A lysine at the end of a helix, just before the chain turns into a loop, marks this site on a four helix bundle protein from Sphingobacteriaceae. The binder is an antibody Fv, with residues numbered sequentially along each chain.

Target: MRDFKKLEVWKKSHELNLFVYSNLLPKFPLSEHQDLLSQTKKAAFAISSNIVKGCGKFREVDFALYLEAALGAVYELEFCCLLSSDLAYFNSDEQLKTTQLLDEVKAMLIGIIRKINNKRSAGDKRFSLTGL

Starting design: VH: DVQLQESGPSLVKPSQTLSLTCSVTGDSITNQDWSWIRKFPGNRLEYMGYVNRHGVPRYNPSLKSRISITRDTSKNQYYLDLNSVTTEDTATYYCANDDGYYWGQGTLVTVSA VL: DIVLTQSPATLSVTPGNSVSLSCRASQSVSSLLHWYQQKSHESPRLLIKYASTLLSGIPSRFSGSGSGTDFTLSINSVETEDFGMYFCQQTFFFPYTFGGGTKLEIK

Predicted starting complex, target first:
Amino acid sequence: MRDFKKLEVWKKSHELNLFVYSNLLPKFPLSEHQDLLSQTKKAAFAISSNIVKGCGKFREVDFALYLEAALGAVYELEFCCLLSSDLAYFNSDEQLKTTQLLDEVKAMLIGIIRKINNKRSAGDKRFSLTGL
Amino acid sequence: DVQLQESGPSLVKPSQTLSLTCSVTGDSITNQDWSWIRKFPGNRLEYMGYVNRHGVPRYNPSLKSRISITRDTSKNQYYLDLNSVTTEDTATYYCANDDGYYWGQGTLVTVSA
Amino acid sequence: DIVLTQSPATLSVTPGNSVSLSCRASQSVSSLLHWYQQKSHESPRLLIKYASTLLSGIPSRFSGSGSGTDFTLSINSVETEDFGMYFCQQTFFFPYTFGGGTKLEIK
């Protein structure tokens, strides 16, 4: 188990969430409040919450599964932001800042997941789950 | 070449509504977010609020019961209304795009009897 | 509201010398800290966006640095046209806030 407040990936994901809630969500028109705003909010929250849930796990494989869920939420947030930008809900500076924060979290998640998977591959050469 | 110009009265009596217009040329107001900022005597700047490109406003909580920011896309103008003014609302009022790249020249509004 | 504390309040400098202006935030604003110049009887002019991004048309003698709570605007070899007020602004938390300003004046 880990203290999530000490993880750099969680800290960066928290910064991303603060930016989304403070600067992006208020920009959506009322017509999107139940739709794209809701999806954007959910995706941003899910990034941090999945990292936190993973920190509660005893096994490294279970931690990695939650980090993969967080990475999926990163991609979902990236899509929401791209769509919002194409609909002109965000200005170019907001799009740039969101992309920067997303890419940092994405890179950190991928790095940790690969490190866990390399340890598993080195310690467990007897089988592969890819065919299941 | 985006340009902004404030217009409105330079003198307003206490308890009245301060109403200002920002006229925008060089771009449609539907393409950006637009804000009002004021500078008090003594060089203190206060961000008052914005109206975004979809017409959704957001106000500084210190002003929320008194402030309204609206727009008219057909005139390419956006507006500030500040209700129930006091002498403490005496300031230079600026319109600007919310990113801070373009500012009006500013208009001094004095609140006095 | 986020308080931005600028120091010094007044900075006297001989043209040709270099200076640094400080802005400290009451809590982290990440890199969403911007610098404005305002000369007498003029509107604010954006110099630096996102702590360190110099706007097009701003002389290269201006630079910005910092992240989180501590930010610096540097002017290398101050020119007479640089005298005036300098304000920092944060846009990470709403309402956006400005610092109290630093007056840069001729020594």
């Amino acid at each position: 188990m880990r203290d999530f407040k000490k993880l750099e990936v969680w800290k960066k994901s928290h910064e991303l969430n603060l930016f989304v809630y403070s600067n992006l969500l208020p920009k959506f028109p009322l017509s999107e409040h139940q739709d794209l705003l809701s999806q954007t909010k959910k995706a941003a929250f899910a990034i941090s919450s999945n990292i936190v849930k993973g920190c509660g796990k005893f096994r490294e494989v279970d931690f990695a599964l939650y980090l993969e869920a967080a990475l999926g939420a990163v991609y979902e947030l990236e899509f929401c932001c791209l769509l919002s930008s194409d609909l002109a809900y965000f200005n170019s500076d907001e799009q740039l800042k969101t992309t920067q924060l997303l890419d940092e979290v994405k890179a950190m998640l991928i790095g940790i997941i690969r490190k866990i998977n390399n340890k598993r591959s080195a310690g467990d050469k007897r089988f592969s789950l890819t065919g299941l | 070449d985006v340009q902004l110009q404030e217009s409105g009265p330079s003198l307003v009596k206490p308890s009245q509504t301060l109403s200002l217009t920002c006229s925008v040329t060089g771009d449609s107001i539907t393409n950006q977010d637009w804000s009002w900022i004021r500078k008090f005597p003594g060089n203190r700047l206060e961000y008052m609020g914005y109206v975004n490109r979809h017409g959704v406003p957001r106000y500084n909580p210190s002003l929320k019961s008194r402030i309204s920011i609206t727009r008219d896309t057909s005139k390419n103008q956006y507006y500030l209304d500040l209700n129930s003014v006091t002498t403490e609302d005496t300031a230079t009022y600026y319109c600007a795009n919310d990113d801070g790249y373009y500012w009006g020249q500013g208009t001094l509004v004095t609140v006095s009897a | 509201d986020i308080v931005l504390t600028q120091s010094p309040a007044t900075l006297s400098v001989t043209p040709g010398n270099s200076v640094s202006l400080s802005c400290r935030a009451s809590q982290s604003v990440s890199s969403l800290l911007h610098w404005y110049q305002q000369k007498s009887h003029e509107s604010p002019r954006l110099l630096i966006k996102y702590a360190s991004t110099l706007l097009s048309g701003i002389p290269s003698r201006f630079s910005g640095s910092g992240s989180g709570t501590d930010f610096t605007l540097s002017i290398n070899s101050v020119e007479t046209e640089d005298f005036g007020m300098y304000f920092c602004q944060q846009t990470f938390f709403f309402p956006y806030t400005f610092g109290g300003g630093t007056k840069l004046e001729i020594k």

That lysine is the target's Lys27, and it starts in a salt bridge with heavy-chain Asp33. The heavy chain also meets the target's loops around Pro29 and Asn91, while the light chain lies against the helical residues from Glu15 to Asn23, along with Asp93 and Lys97. All structures and outcomes here come from computer prediction, and none is measured in an assay. Each mutant is made from the running best and compared with it.

## Mutant 1: light-chain F92Y

The F92Y variant is thought to leave this binder far less able to bind the target. Phe92, in CDR-L3, rests against the target's Glu15, Leu18 and Phe19, and its backbone hydrogen bonds to Asn23. Tyrosine adds only a hydroxyl, yet the complex can no longer be modelled reliably. The largely hydrophobic patch may have no room or partner for that polar group.

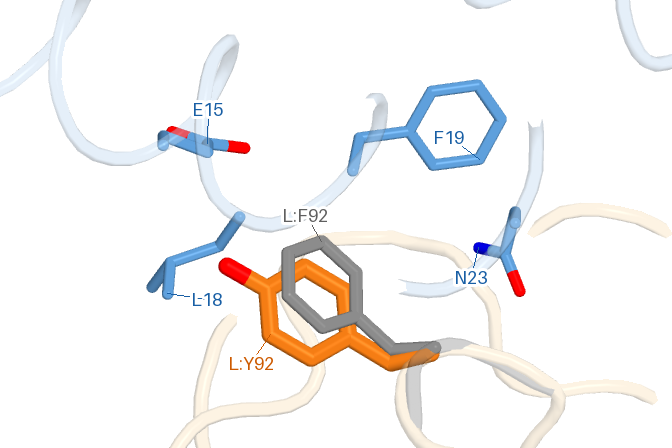
Light-chain F92Y laid onto the earlier design's pose, with the old side chain gray, the new one orange and the target's Glu15, Leu18, Phe19 and Asn23 blue. Throughout, dashed lines are the polar contacts of just the one model drawn; the text follows the consensus of the predictions, so the two can differ.

## Mutant 2: light-chain F92L

For F92L, the predicted call is no real difference. Leucine keeps the target's Leu18 but loses Glu15 and Phe19, and its backbone hydrogen bond moves from Asn23 to Ser22. Elsewhere, heavy-chain Tyr101 settles against the target's Asp93 and light-chain Tyr50 against Lys97, which may make up for the missing ring. The starting design remains the running best.

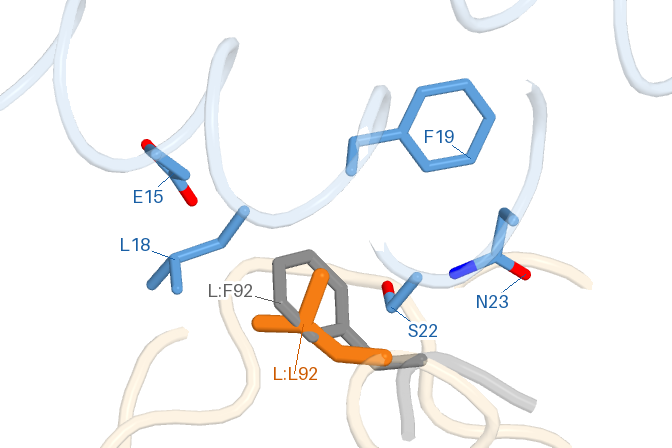
Light-chain F92L beside the target's Glu15, Leu18, Phe19, Ser22 and Asn23.

## Mutant 3: light-chain S31L

The S31L variant is predicted to lose affinity. Ser31, in CDR-L1, hydrogen bonds to the target's Lys97, and with leucine there the placement of the binder becomes uncertain. A bulkier side chain with no hydroxyl is probably a poor neighbour for the lysine's charged tip.

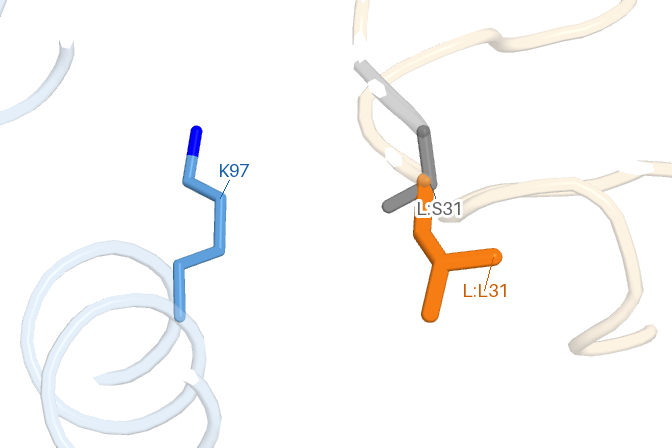
Light-chain S31L beside the target's Lys97.

## Mutant 4: heavy-chain H54N

Engineered into the running best, H54N is expected to tighten binding. His54, in CDR-H2, lies against the target's Pro29 and Tyr89, whereas asparagine hydrogen bonds to the backbone of Ala88. Light-chain Tyr96 also gains a hydrogen bond to the target's Asn23. A compact amide seems to suit this loop edge better than a ring, and H54N is carried forward.

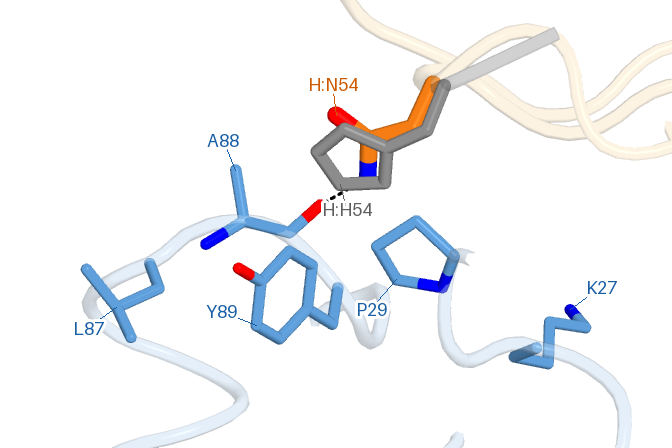
Heavy-chain H54N among the target's Lys27, Pro29, Leu87, Ala88 and Tyr89.

## Mutant 5: light-chain F92L

On the H54N background, F92L is thought to leave the binder less able to bind. Phe92 now makes backbone hydrogen bonds to the target's Ser22 and Asn23, and leucine retains only the Ser22 bond and the contact with Leu18. Other hydrogen bonds go too: heavy-chain Asn54 to the target's Ala88, light-chain Phe94 to Ser22 and light-chain Tyr96 to Asn23. The edit was neutral earlier, so its cost may lie in undoing what came with H54N.

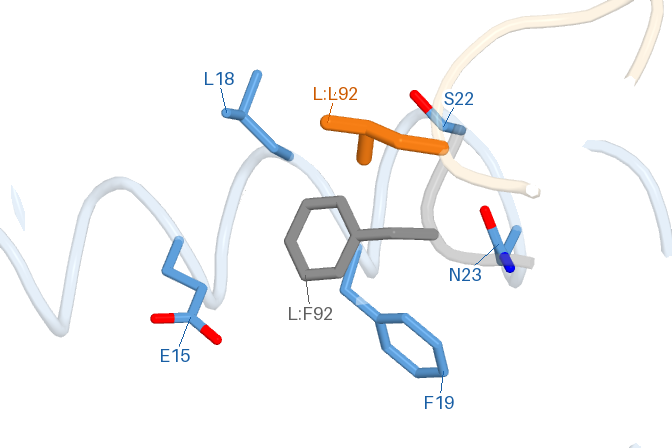
Light-chain F92L with the target's Glu15, Leu18, Phe19, Ser22 and Asn23.

## Mutant 6: heavy-chain N52E

The computed call on N52E is far worse. Asn52, in CDR-H2, hydrogen bonds to the backbone of the target's Lys27, and the glutamate variant yields no dependable model of the complex. An acid near a lysine looks attractive, but the existing partner is the backbone. Glutamate is longer than asparagine and cannot donate a hydrogen bond to a carbonyl, which may explain the loss.

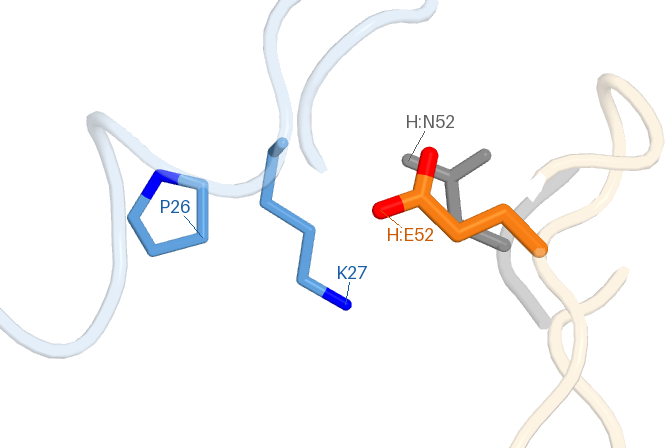
Heavy-chain N52E beside the target's Pro26 and Lys27.

## Mutant 7: light-chain F92I

The F92I variant loses affinity in the prediction. Like leucine, isoleucine holds the target's Leu18 and the backbone bond to Ser22 while giving up Glu15, Phe19 and Asn23. In the heavy chain, Tyr50 and Asn52 lose their contacts with the target's Lys27, and Asn54 loses its bond to Ala88. Heavy-chain Asp33 and Tyr101 gain packing against Lys27 and Asp93 respectively, but heavy-chain Asp99 comes near the target's like-charged Glu94. An aliphatic side chain appears unable to span the patch as the ring does.

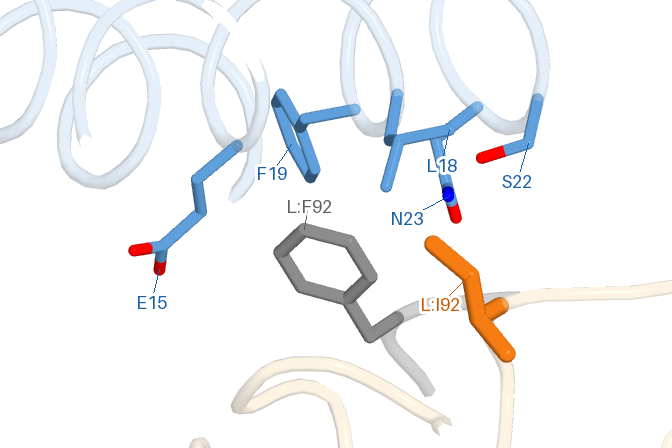
Light-chain F92I with the target's Glu15, Leu18, Phe19, Ser22 and Asn23.

## Mutant 8: heavy-chain R53T

Introduced into the running best, R53T is predicted to loosen binding greatly. Arg53, in CDR-H2, lies along the target's Ala88 and Asn91. With threonine, the binder finds no trustworthy position on the target, perhaps because a short, branched side chain cannot cover the same stretch of loop.

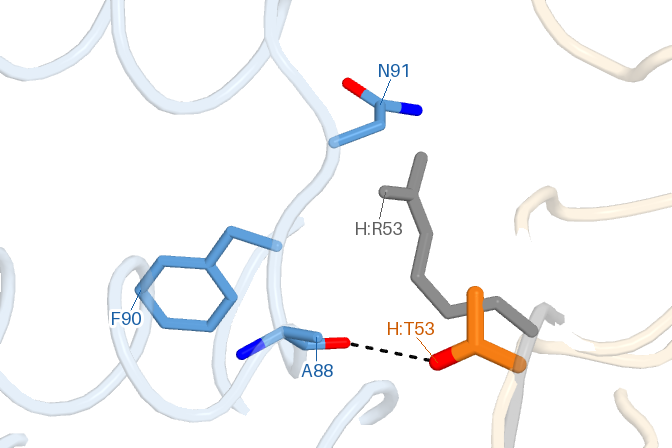
Heavy-chain R53T near the target's Ala88, Phe90 and Asn91.

## Mutant 9: heavy-chain N54Y

The N54Y variant is expected to leave the binder less able to bind. Tyrosine gives up the hydrogen bond to the target's Ala88 backbone and leans on Pro29 and Tyr89, as histidine did. Heavy-chain Tyr50 and Asn52 lose their contacts with the target's Lys27, and heavy-chain Arg53 leaves Asn91. Both rings tried here fare worse than asparagine, suggesting that bulk at this position unsettles the rest of CDR-H2.

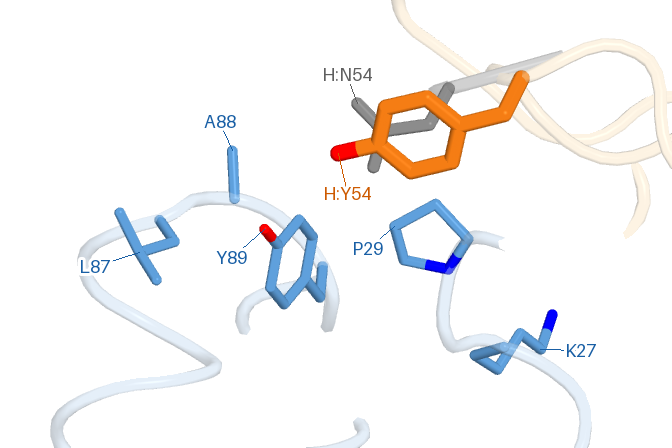
Heavy-chain N54Y among the target's Lys27, Pro29, Leu87, Ala88 and Tyr89.

## Mutant 10: light-chain F94G

For F94G, the modelled call is far worse. Phe94, in CDR-L3, hydrogen bonds to the target's Ser22 through its backbone. Glycine could in principle do the same, yet no reliable complex emerges. The contacts do not explain this, though the ring may help hold the loop in shape.

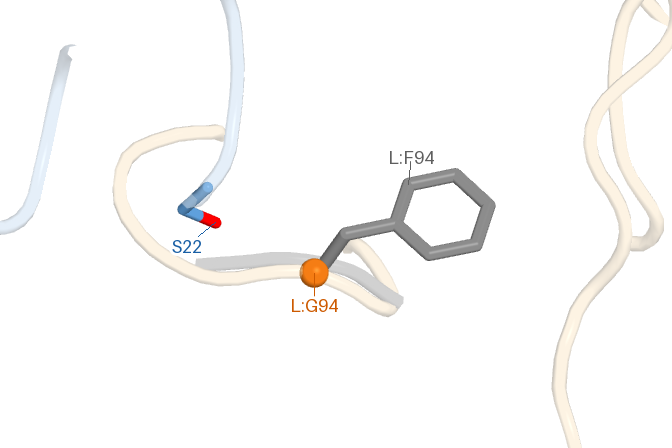
Light-chain F94G laid onto the earlier design's pose, beside the target's Ser22.

## Mutant 11: heavy-chain R53N

The R53N variant is computed to lose a great deal of affinity. Arginine's contacts with the target's Ala88 and Asn91 give way to a complex too uncertain to interpret. As with threonine, polarity alone seems no substitute for arginine's length or charge.

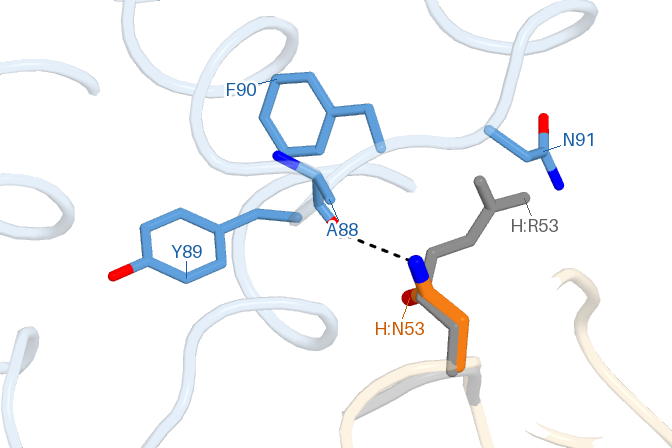
Heavy-chain R53N near the target's Ala88, Tyr89, Phe90 and Asn91.

## Mutant 12: heavy-chain R53A

Built into the running best, R53A loosens predicted binding. Alanine only grazes the target's Ala88 and no longer reaches Asn91. All three shorter replacements fall behind arginine, consistent with a need for reach, though the contacts do not show why alanine costs less than threonine or asparagine.

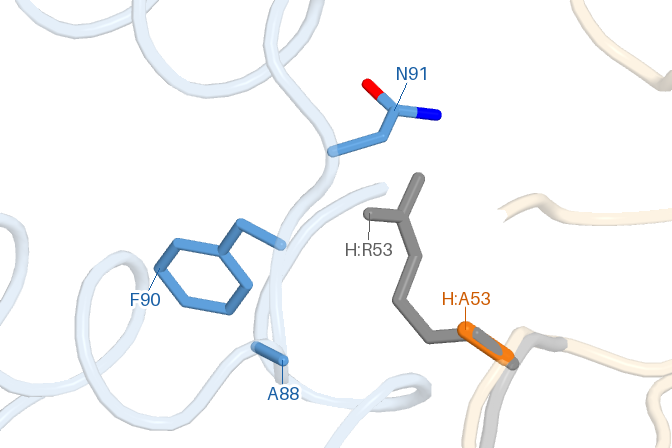
Heavy-chain R53A near the target's Ala88, Phe90 and Asn91.

## Mutant 13: heavy-chain D98Q

The D98Q variant is thought to leave the binder better able to bind. Asp98, in CDR-H3, makes only marginal contact with the target's Lys27. Glutamine, one carbon longer, hydrogen bonds to it, and heavy-chain Asn52 now nestles against the same lysine. The extra reach probably helps, as may the removal of a negative charge near the target's Glu94. D98Q joins H54N in the running best.

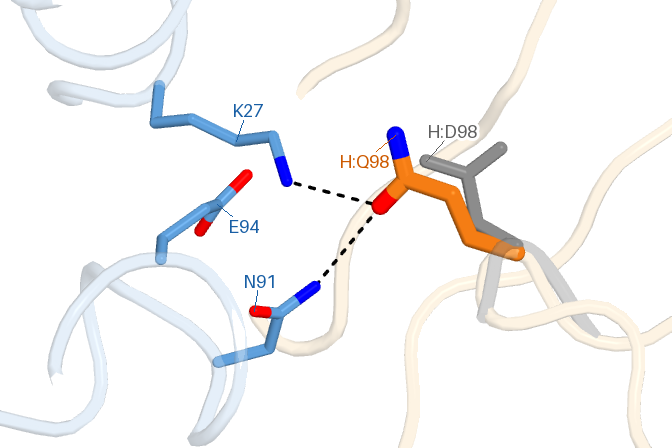
Heavy-chain D98Q with the target's Lys27, Asn91 and Glu94.

## Mutant 14: light-chain F92L

With H54N and D98Q in place, the predicted call on F92L is worse. Leucine again keeps the target's Leu18 without Glu15 or Phe19, this time retaining the backbone bond to Asn23 but not Ser22. Light-chain Ser30, Phe94 and Tyr96 lose their hydrogen bonds to the target's Lys97, Ser22 and Asn23 respectively. A new bond from heavy-chain Tyr101 to the target's Asp93 and contact between light-chain Tyr50 and Lys97 evidently do not compensate.

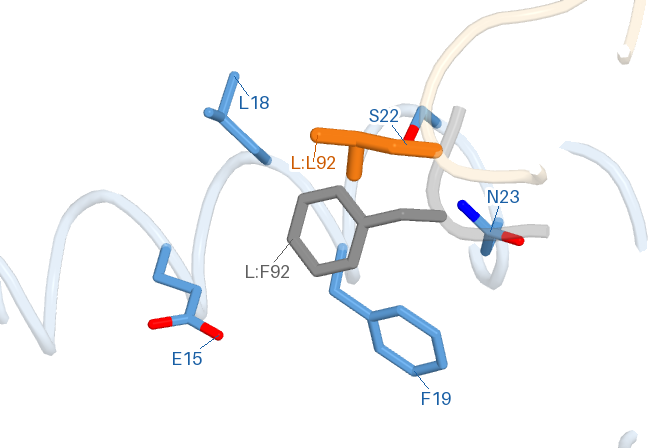
Light-chain F92L next to the target's Glu15, Leu18, Phe19, Ser22 and Asn23.

## Mutant 15: light-chain L32N

The L32N variant is predicted to gain a great deal of affinity. Leu32, in CDR-L1, sits against the target's Phe19 and Lys97. Asparagine gives up Phe19 but stays against Lys97 and adds a hydrogen bond to it. An amide of similar size to leucine can satisfy the lysine's charged end, which is apparently worth more than the hydrophobic contact. L32N is carried forward.

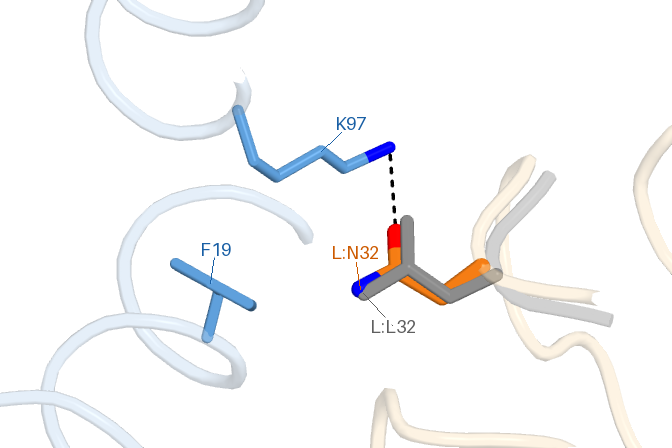
Light-chain L32N with the target's Phe19 and Lys97.

## Mutant 16: light-chain F94L

Engineered into the running best, F94L is expected to loosen binding sharply. Leucine keeps the backbone hydrogen bond to the target's Ser22 and adds packing against it, but heavy-chain Arg58 loses its bond to the Ser22 backbone. That alone hardly accounts for so large a drop. Taken with the glycine result, it suggests that the ring supports the surrounding binder structure. Phe94 stays.

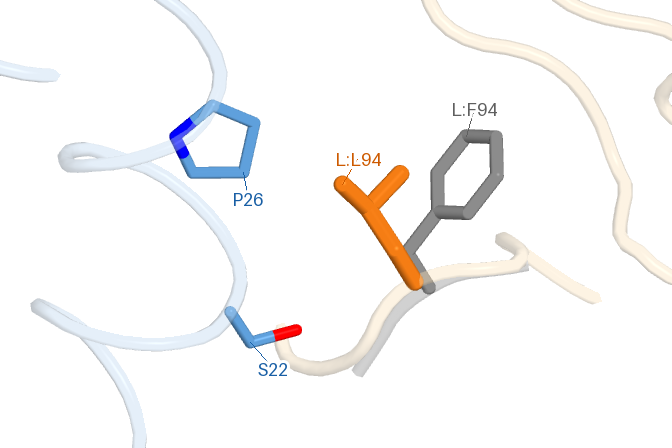
Light-chain F94L beside the target's Ser22 and Pro26.

## The resulting design

The overall best carries heavy-chain H54N and D98Q and light-chain L32N, and is predicted to bind far better than the starting design.

Final design: VH: DVQLQESGPSLVKPSQTLSLTCSVTGDSITNQDWSWIRKFPGNRLEYMGYVNRNGVPRYNPSLKSRISITRDTSKNQYYLDLNSVTTEDTATYYCANQDGYYWGQGTLVTVSA VL: DIVLTQSPATLSVTPGNSVSLSCRASQSVSSNLHWYQQKSHESPRLLIKYASTLLSGIPSRFSGSGSGTDFTLSINSVETEDFGMYFCQQTFFFPYTFGGGTKLEIK

Its interface is modelled with confidence. Heavy-chain Asn54 now rests against the target's Tyr89 without the earlier bond to Ala88, so that bond may not be essential. Heavy-chain Asp33 and Asp99 still lie near the target's like-charged Glu94 and Asp93 respectively.

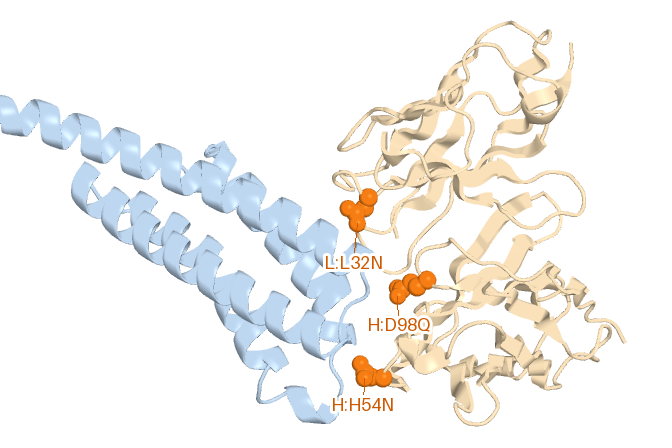
The final complex, with the target pale blue, the binder pale orange and the side chains that differ from the start as orange spheres.

## What this target wants

The predictions favor polar partners around the target's Lys27 and Lys97. Lys27 takes a salt bridge from heavy-chain Asp33, a hydrogen bond from heavy-chain Gln98 and a backbone hydrogen bond from heavy-chain Asn52. Lys97 is served by the small polar side chains of light-chain Ser30, Ser31 and Asn32.

On the target's helix from Glu15 to Asn23, they favor phenylalanine at light-chain positions 92 and 94. Phe92 covers Leu18 and Phe19, and the backbones of the two residues engage Ser22 and Asn23. At the target's loop from Ala88 to Asn91, they favor a long arginine at heavy-chain 53 beside a compact amide at 54.

In the light chain, the predictions argue against leucine at 31 or 32, tyrosine at 92, aliphatic residues at 92 once H54N is present, and loss of the ring at 94. In the heavy chain, they argue against glutamate at 52, short side chains at 53 and rings at 54.